# Designing a minibinder for bacterial ribosomal protein uS7

The target is the bacterial small ribosomal subunit protein uS7: MRGKRAPKRDILPDPKYQSILLAKFVNYLMDSGKKTIAQDIVYGALENAAKKKGMDEIKLFEKVIETVRPAVEVRSRRVGGANYQVPMPVMGPRGNALAFRWLIEAARGRKGSAMKERLAAEFLDILEGVGGAMKKKEDTHRMAESNKAFAHFARRA

The starting design is a 92-residue minibinder: MLSDEELKRVAEIKNILAEVLNDNKGVSFEEAAKMFEEALKKAGFKDAKAKYIKEGKDDVFVVEYDGYIYKFVVEYDEEKDEYYSSYFVRKR

Modelled complex:
Amino acid sequence: MRGKRAPKRDILPDPKYQSILLAKFVNYLMDSGKKTIAQDIVYGALENAAKKKGMDEIKLFEKVIETVRPAVEVRSRRVGGANYQVPMPVMGPRGNALAFRWLIEAARGRKGSAMKERLAAEFLDILEGVGGAMKKKEDTHRMAESNKAFAHFARRA
Amino acid sequence: MLSDEELKRVAEIKNILAEVLNDNKGVSFEEAAKMFEEALKKAGFKDAKAKYIKEGKDDVFVVEYDGYIYKFVVEYDEEKDEYYSSYFVRKR
């Protein structure tokens, strides 16, 4: 069975920060069901970044997610036997999911240090308006703009 | 940030993957990866290598071509019964 999506469910807030958003981010980072390891990475990254910025950890995290969330993405759509990259607005939980993936991949692509340090560096870069996840957001918006001629194909959904 | 040419290449490869997946829905992702590699070569991406892997819960197609590694996370639109993808790319 290809690509079957898991049912939607409510999850418990993160036990340290009482944040549902953070709990979801931990789940995206989690490898092979090792939730405690993912939590240690996330908590260490937030504590590090928040200390350097003089910010509350959860306010920092929410700012990072809001900054990385895209307004638009492109999806492949078949029209007349060919596939096009069709710009589509990004809504609600989808925007958070994209931001989570982009942050995690950007942190994983950094070299040299432990994952908690790489994730902290990414968070700090995002707050300065740079970072790998921001580059991904910008590239995504650029791809949407270059395919704007196909935007009307989204309405035929 | 990717150049305009690099972004155009990503878009072309994304469309090829979508065509393979949506034209071959009865086929495993492992077999679809062979079809994807073949389709890439026909489209002019000579020497492209493609494979399927599972990363956690994600179904991922990995392409190596021209010194880049592309990762395409499979997405599925249940309303339209269509596959699409999210991409990541880096220089090897």
């Amino acid at each position: 069975m290809r690509g079957k999506r898991a049912p939607k469910r409510d999850i418990l807030p993160d036990p340290k920060y009482q944040s549902i958003l953070l709990a979801k981010f931990v789940n995206y980072l989690m490898d092979s069901g090792k939730k405690t390891i993912a939590q240690d990475i996330v908590y260490g990254a937030l504590e590090n970044a928040a200390k350097k910025k003089g910010m509350d950890e959860i306010k920092l995290f929410e700012k990072v997610i809001e900054t990385v969330r895209p307004a638009v993405e492109v999806r492949s759509r078949r029209v007349g036997g060919a596939n096009y990259q069709v710009p589509m607005p990004v809504m609600g939980p989808r925007g958070n999911a994209l931001a989570f993936r982009w942050l995690i991949e950007a942190a994983r692509g950094r070299k040299g240090s432990a994952m908690k340090e790489r994730l902290a560096a990414e968070f700090l870069d995002i707050l300065e308006g740079v970072g790998g996840a921001m580059k991904k957001k910008e590239d995504t918006h650029r791809m949407a703009e270059s395919n704007k001629a196909f935007a009307h194909f989204a309405r035929r959904a | 940030m990717l150049s305009d040419e690099e972004l155009k290449r990503v878009a072309e490869i994304k469309n090829i993957l979508a065509e393979v997946l949506n034209d071959n829905k009865g086929v495993s992702f492992e077999e679809a990866a062979k079809m994807f590699e073949e389709a890439l070569k026909k489209a002019g991406f000579k020497d492209a290598k493609a494979k399927y892997i599972k990363e956690g819960k994600d179904d991922v197609f990995v392409v190596e071509y021209d010194g880049y590694i592309y990762k395409f996370v499979v997405e599925y639109d249940e309303e339209k019964d269509e596959y699409y993808s999210s991409y990541f790319v880096r220089k090897r």

The target site has a helical part, including R94, R101, W102, E105, K136, D139, R142 and M143, and a strand part, including R75, R77, R78, N83 and Q85. The binder faces them mainly with its N-terminus, first helix, and third and fourth strands.

Every structure, gain, loss and neutral effect here is computed rather than measured. Each mutant is made from, and compared with, the best design so far, called the parent sequence.

## The target's helices and nearby arginines

What follows from L7->N in the binder's first helix together with F88->I in its fourth strand?

Prediction: The pair is strongly disfavored by the calculation and is dropped. In the parent sequence, L7 rests on target D139 and R142, and F88 on target R101, W102, E105 and K136. The mutant cannot be placed reliably. Lost nonpolar packing is a plausible cause, but neither change can be singled out.

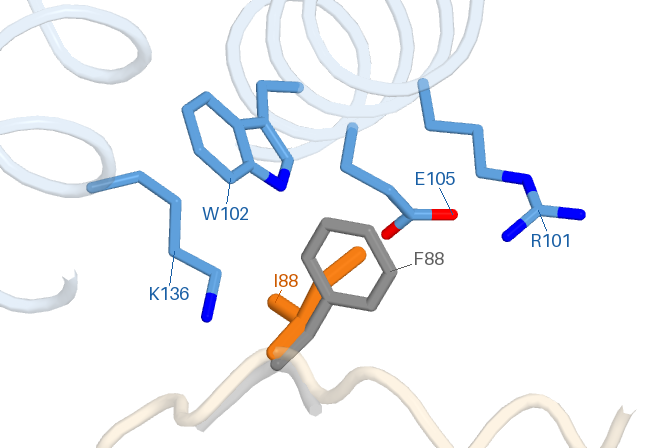
F88->I is overlaid on the parent pose near target R101, W102, E105 and K136, with the old side chain gray, the new one orange and target residues blue. Here and below, any dashes link polar atoms that lie close in one sampled model; the text follows the consensus of the predictions, so the two can differ.

How does E75->D, in the binder's third strand, fare?

Prediction: It is computed to be neutral, and E75 stays. Aspartate keeps the salt bridges to target R94 and R101, suggesting that either acid has enough reach.

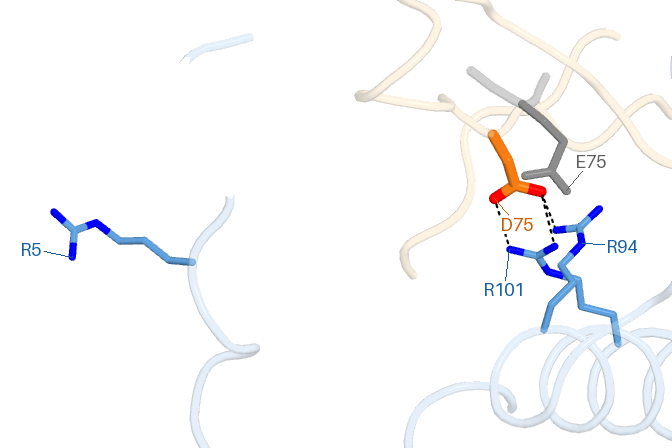
E75->D is shown with target R5, R94 and R101.

What does A11->S do in the binder's first helix?

Prediction: Modelled binding is essentially unchanged, so A11 remains. Serine lies against target M143 as alanine does, probably because it is nearly as small.

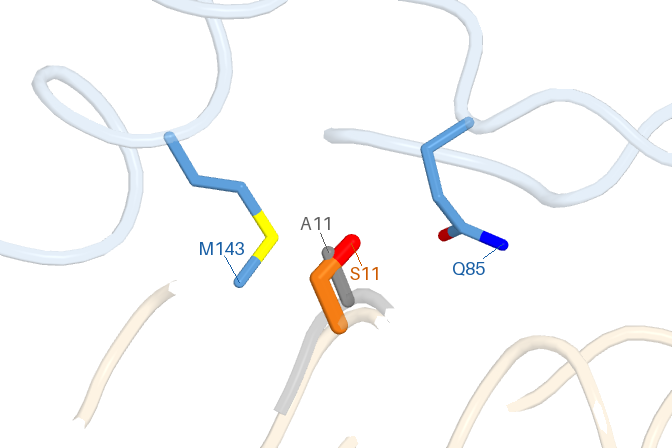
A11->S is shown beside target Q85 and M143.

What if the binder takes D23->Y in its first helix and E75->Y in its third strand?

Prediction: This mutant underperforms badly in silico and is discarded. Binder D23 normally pairs with target R78, and binder E75 with target R94 and R101. No dependable complex emerges with the tyrosines, perhaps because they cannot balance those positive charges.

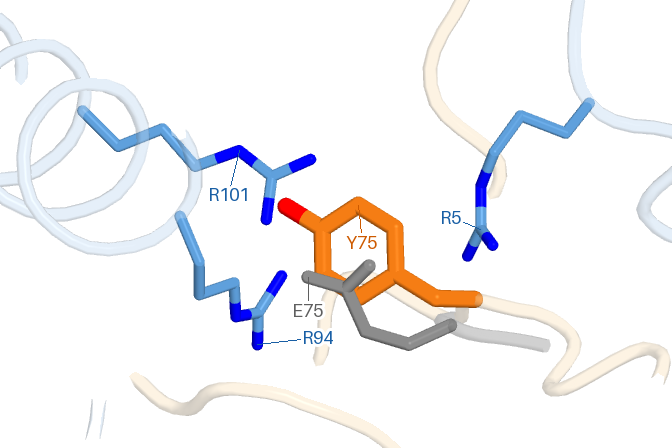
E75->Y is overlaid on the parent pose near target R5, R94 and R101.

How do L7->F and L21->E, both in the binder's first helix, affect the design?

Prediction: They are predicted to weaken binding greatly, and neither is kept. F7 lies on target R142 and M143, giving up leucine's contact with D139, while binder V10 and A11 lose their hold on M143. E21 touches target M1 but lacks the backbone hydrogen bond that L21 makes to target R2. The larger ring may crowd its neighbors, though either change could be responsible.

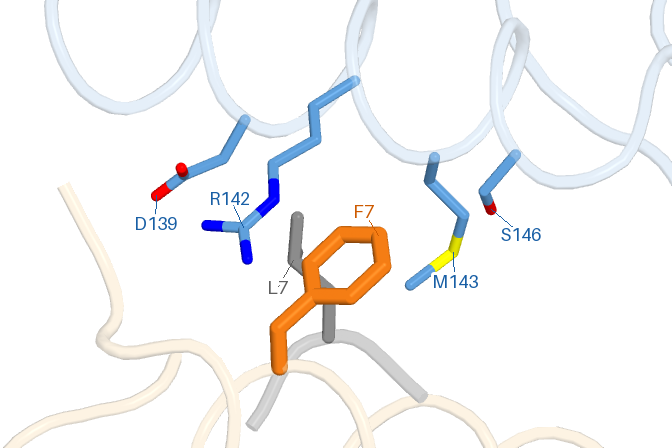
L7->F is shown with target D139, R142 and M143.

What about L2->H in the binder's N-terminal loop, combined with F88->Y?

Prediction: The combination is computed to be highly unfavorable and is set aside. H2 still hydrogen bonds to target D139 and R142, but leans on K135 where leucine leans on D139. Y88 keeps target W102 and E105 while losing R101 and K136. Its added hydroxyl may shift the ring, but that effect cannot be separated from the histidine's.

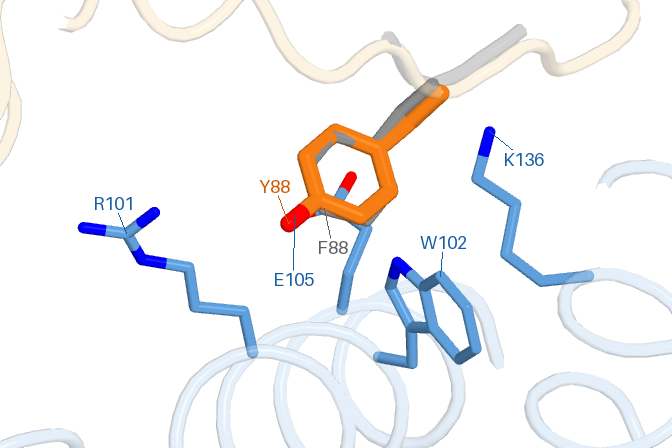
F88->Y is shown among target R101, W102, E105 and K136.

## The binder's sheet and its connecting loop

How does K80->Q fare in the loop between the binder's third and fourth strands?

Prediction: The calculation finds little difference, and K80 stays. Lysine lies against target R77 and A157, close to the arginine's like charge, whereas glutamine only grazes R77. Relief from repulsion may be offset by lost packing.

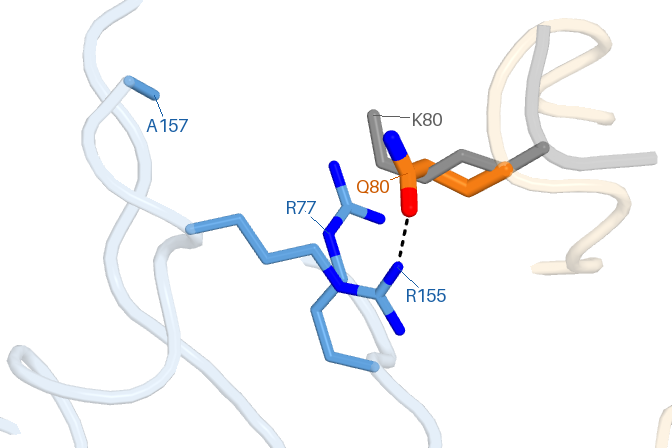
K80->Q is shown near target R77, R155 and A157.

What does the binder change F88->V do by itself?

Prediction: It is predicted to diminish binding sharply, so F88 remains. Valine reaches target E105 but misses R101, W102 and K136. New contacts elsewhere, including binder V73 on target R101, do not compensate. A short, branched side chain seems unable to span this patch as phenylalanine does.

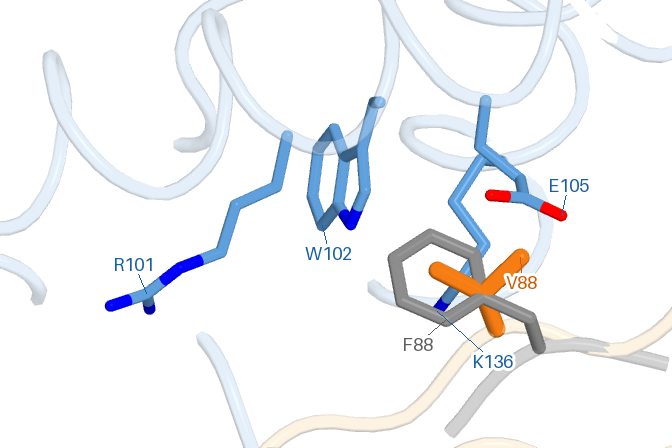
F88->V is shown with target R101, W102, E105 and K136.

What does Y87->W do at the neighboring binder position?

Prediction: It is predicted to strengthen binding, and this mutant becomes the parent sequence. Tryptophan keeps tyrosine's backbone hydrogen bond to target K136 and its packing against K136 and M143, and also reaches D139. The broader ring probably covers more of this target helix.

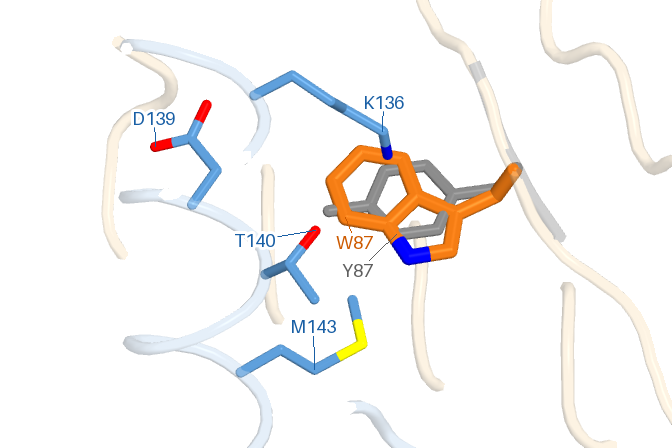
Y87->W is shown against target K136, D139, T140 and M143.

How does D58->Q, in the binder's second strand, compare?

Prediction: It is heavily disfavored by the calculation and is dropped. D58 forms a salt bridge with target R101 in the current parent sequence, and the mutant's placement is uncertain. Removing a negative charge beside that arginine is a likely cause.

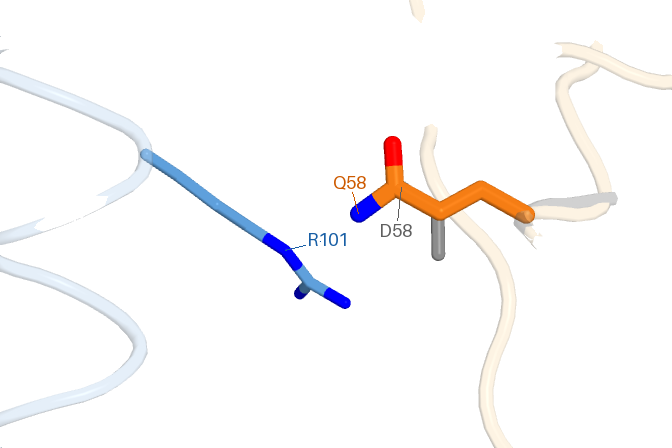
D58->Q is overlaid on the parent pose beside target R101.

## The target's strands and the binder's N-terminal region

What happens with A18->V in the binder's first helix and Y84->N in its fourth strand?

Prediction: The mutant underperforms by a wide margin in silico and is not kept. Binder A18 just brushes target S76 and N83, while binder Y84 lies across target R75, S76 and R94. With no trustworthy mutant complex, crowding by valine and loss of the ring both remain possible explanations.

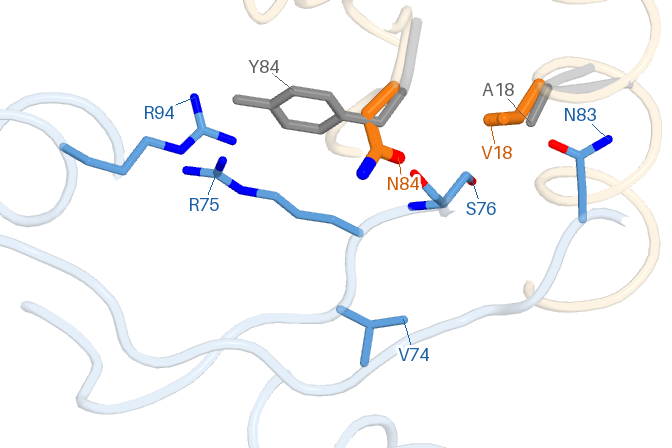
Binder Y84->N and A18->V are overlaid on the parent pose near target R75, S76, N83 and R94.

What is the effect of N15->F in the binder's first helix?

Prediction: Computed binding holds about level, and N15 stays. Asparagine hydrogen bonds to target Q85 and the backbone of N83. Phenylalanine instead lies against target N83, Y84 and Q85, and binder K14 loses Q85. Added packing may roughly repay the lost hydrogen bonds.

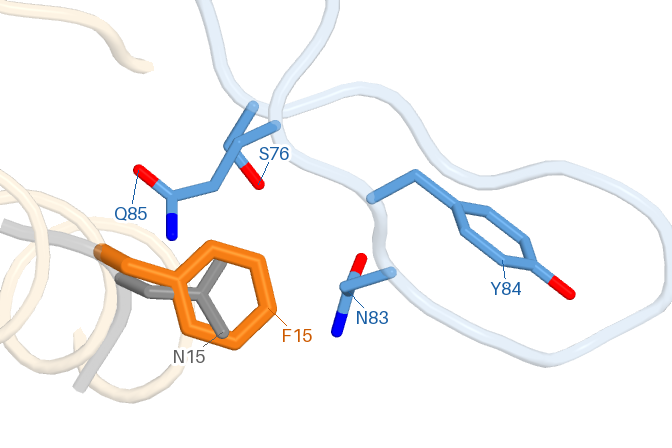
N15->F is shown with target S76, N83, Y84 and Q85.

How does the binder respond to M1->F at its N-terminus plus Y84->D?

Prediction: These changes are computed to be very unfavorable, and both are dropped. The original methionine touches target K135, E138, D139 and R142, and the tyrosine covers target R75, S76 and R94. The mutant finds no reliable pose. Both mutants lacking binder Y84 fare poorly, hinting that its ring matters, but neither isolates it.

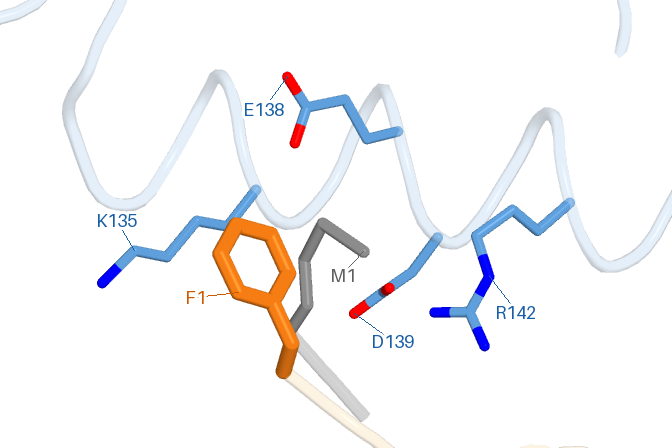
Binder M1->F is overlaid on the parent pose near target K135, E138, D139 and R142.

What comes of D4->E in the binder's first helix with K71->R in its third strand?

Prediction: The pair is neutral in silico and is not adopted. Position 4 keeps its salt bridge to target R142, as does position 71 to target E105. Charge appears to matter more here than exact shape.

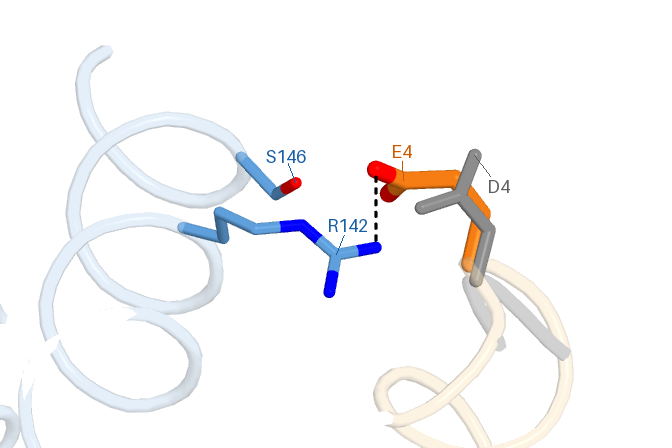
D4->E is shown beside target R142 and S146.

## The target's arginine-rich surface

What if binder L2->F is paired with E82->R in the fourth strand?

Prediction: Binding is predicted to weaken severely, and the parent sequence stands. L2 rests on target D139 and makes backbone hydrogen bonds to D139 and R142, while binder E82 pairs with target R77. The mutant has no dependable placement. Setting arginine against arginine plausibly causes repulsion, although the phenylalanine may contribute.

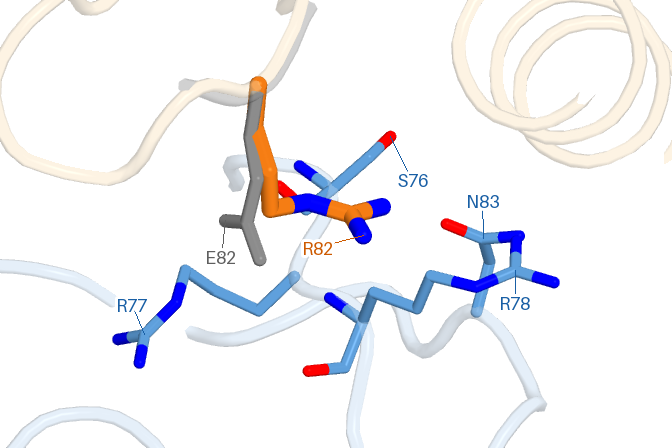
E82->R is overlaid on the parent pose near target S76, R77, R78 and N83.

How do V10->F in the binder's first helix and E75->L in its third strand fare?

Prediction: They are strongly disfavored by the calculation and are discarded. V10 touches target M143, and E75 bridges to target R94 and R101, but the mutant's contacts cannot be established. As with tyrosine at position 75, a poor result accompanies loss of the acid, though extra bulk at position 10 could also explain it.

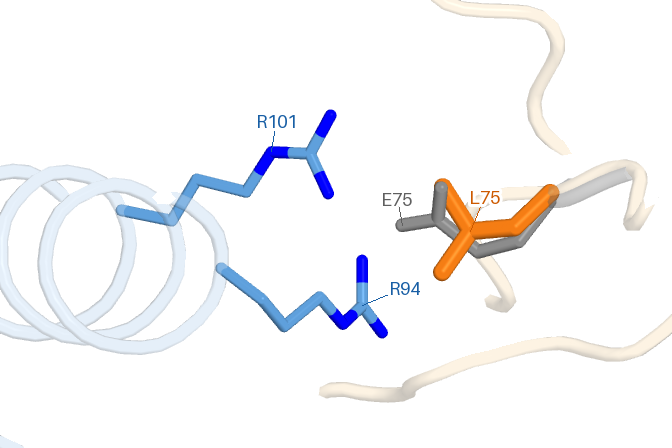
E75->L is overlaid on the parent pose beside target R94 and R101.

What happens when E75->D is joined by S86->D in the binder's fourth strand?

Prediction: This mutant outperforms the parent sequence in silico, and both changes are carried forward. Serine only skims target R94, L98 and R101, whereas D86 forms salt bridges with target R101 and K136 and a hydrogen bond with W102. D75 retains the bridges to R94 and R101. Elsewhere, binder V73 meets target R101, binder D58 loses it, and binder D77 pairs with target R75. Since E75->D alone is neutral in an earlier parent sequence, D86 is the likelier source of the gain, though it is not tested alone.

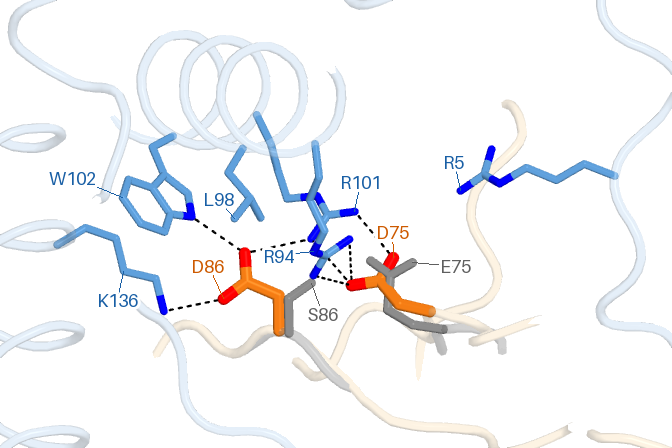
S86->D and E75->D are shown with target R94, R101, W102 and K136.

What do K80->L in the binder's strand-connecting loop and R92->K at its C-terminus do?

Prediction: They make no appreciable computed difference and are not kept. Leucine stays against target R77 without lysine's like charge, binder E79 gains a salt bridge to target R156, and position 92 has no lasting target contact either way. These contacts do not explain the lack of a gain.

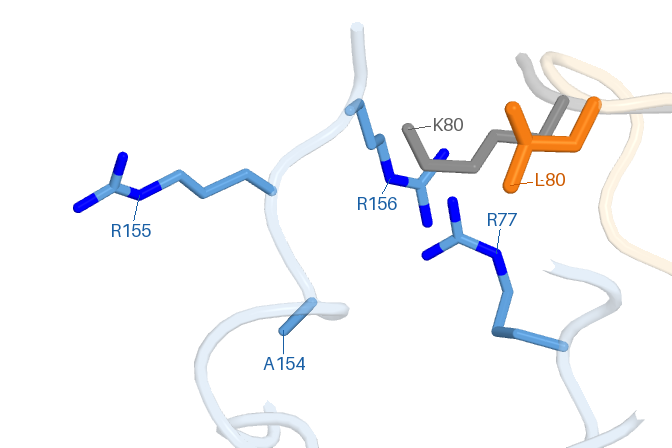
K80->L is shown near target R77, R155 and R156.

## The whole interface

The best design carries E75->D, S86->D and Y87->W, and far outperforms the starting design in silico, with a confidently modelled interface. Its sequence is: MLSDEELKRVAEIKNILAEVLNDNKGVSFEEAAKMFEEALKKAGFKDAKAKYIKEGKDDVFVVEYDGYIYKFVVDYDEEKDEYYSDWFVRKR

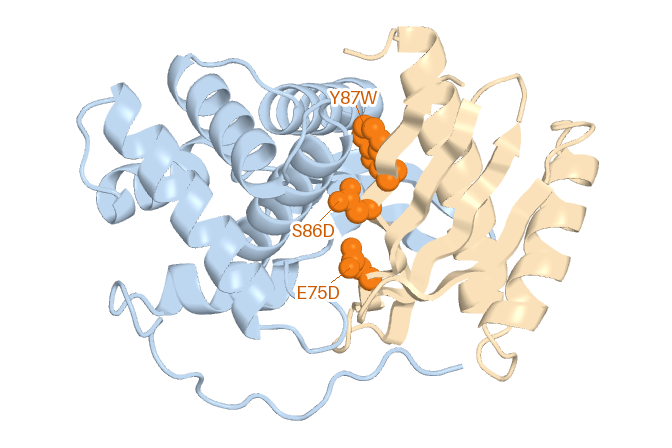
The final complex is shown with the target pale blue, the binder pale orange and the side chains that differ from the start as orange spheres.

The predictions favor a binder whose fourth strand combines rings with negative charge. Tryptophan at 87 covers target K136, D139 and M143, phenylalanine at 88 spans the patch around target W102, and aspartate at 86 links target R101 and K136. Binder Y84 adds a ring against target R75 and R94.

Around this core, the favored design has either acid at 75 facing target R94 and R101, plus acids at 4, 23 and 82 facing target R142, R78 and R77, respectively. It retains D58, although that residue's salt bridge is absent from the final model, and a positive charge at 71 for target E105. Binder L7, V10 and A11 supply compact nonpolar packing along the target helix bearing M143. Positions 11, 15 and 80 tolerate the changes tried.

The calculations argue most directly against shrinking F88 to valine or neutralizing D58. Less certainly, because the changes come in pairs, they also disfavor removing or reversing the acids that face arginines, replacing binder Y84 with a small polar residue, and putting bulky rings at binder positions 1, 2, 7 or 10.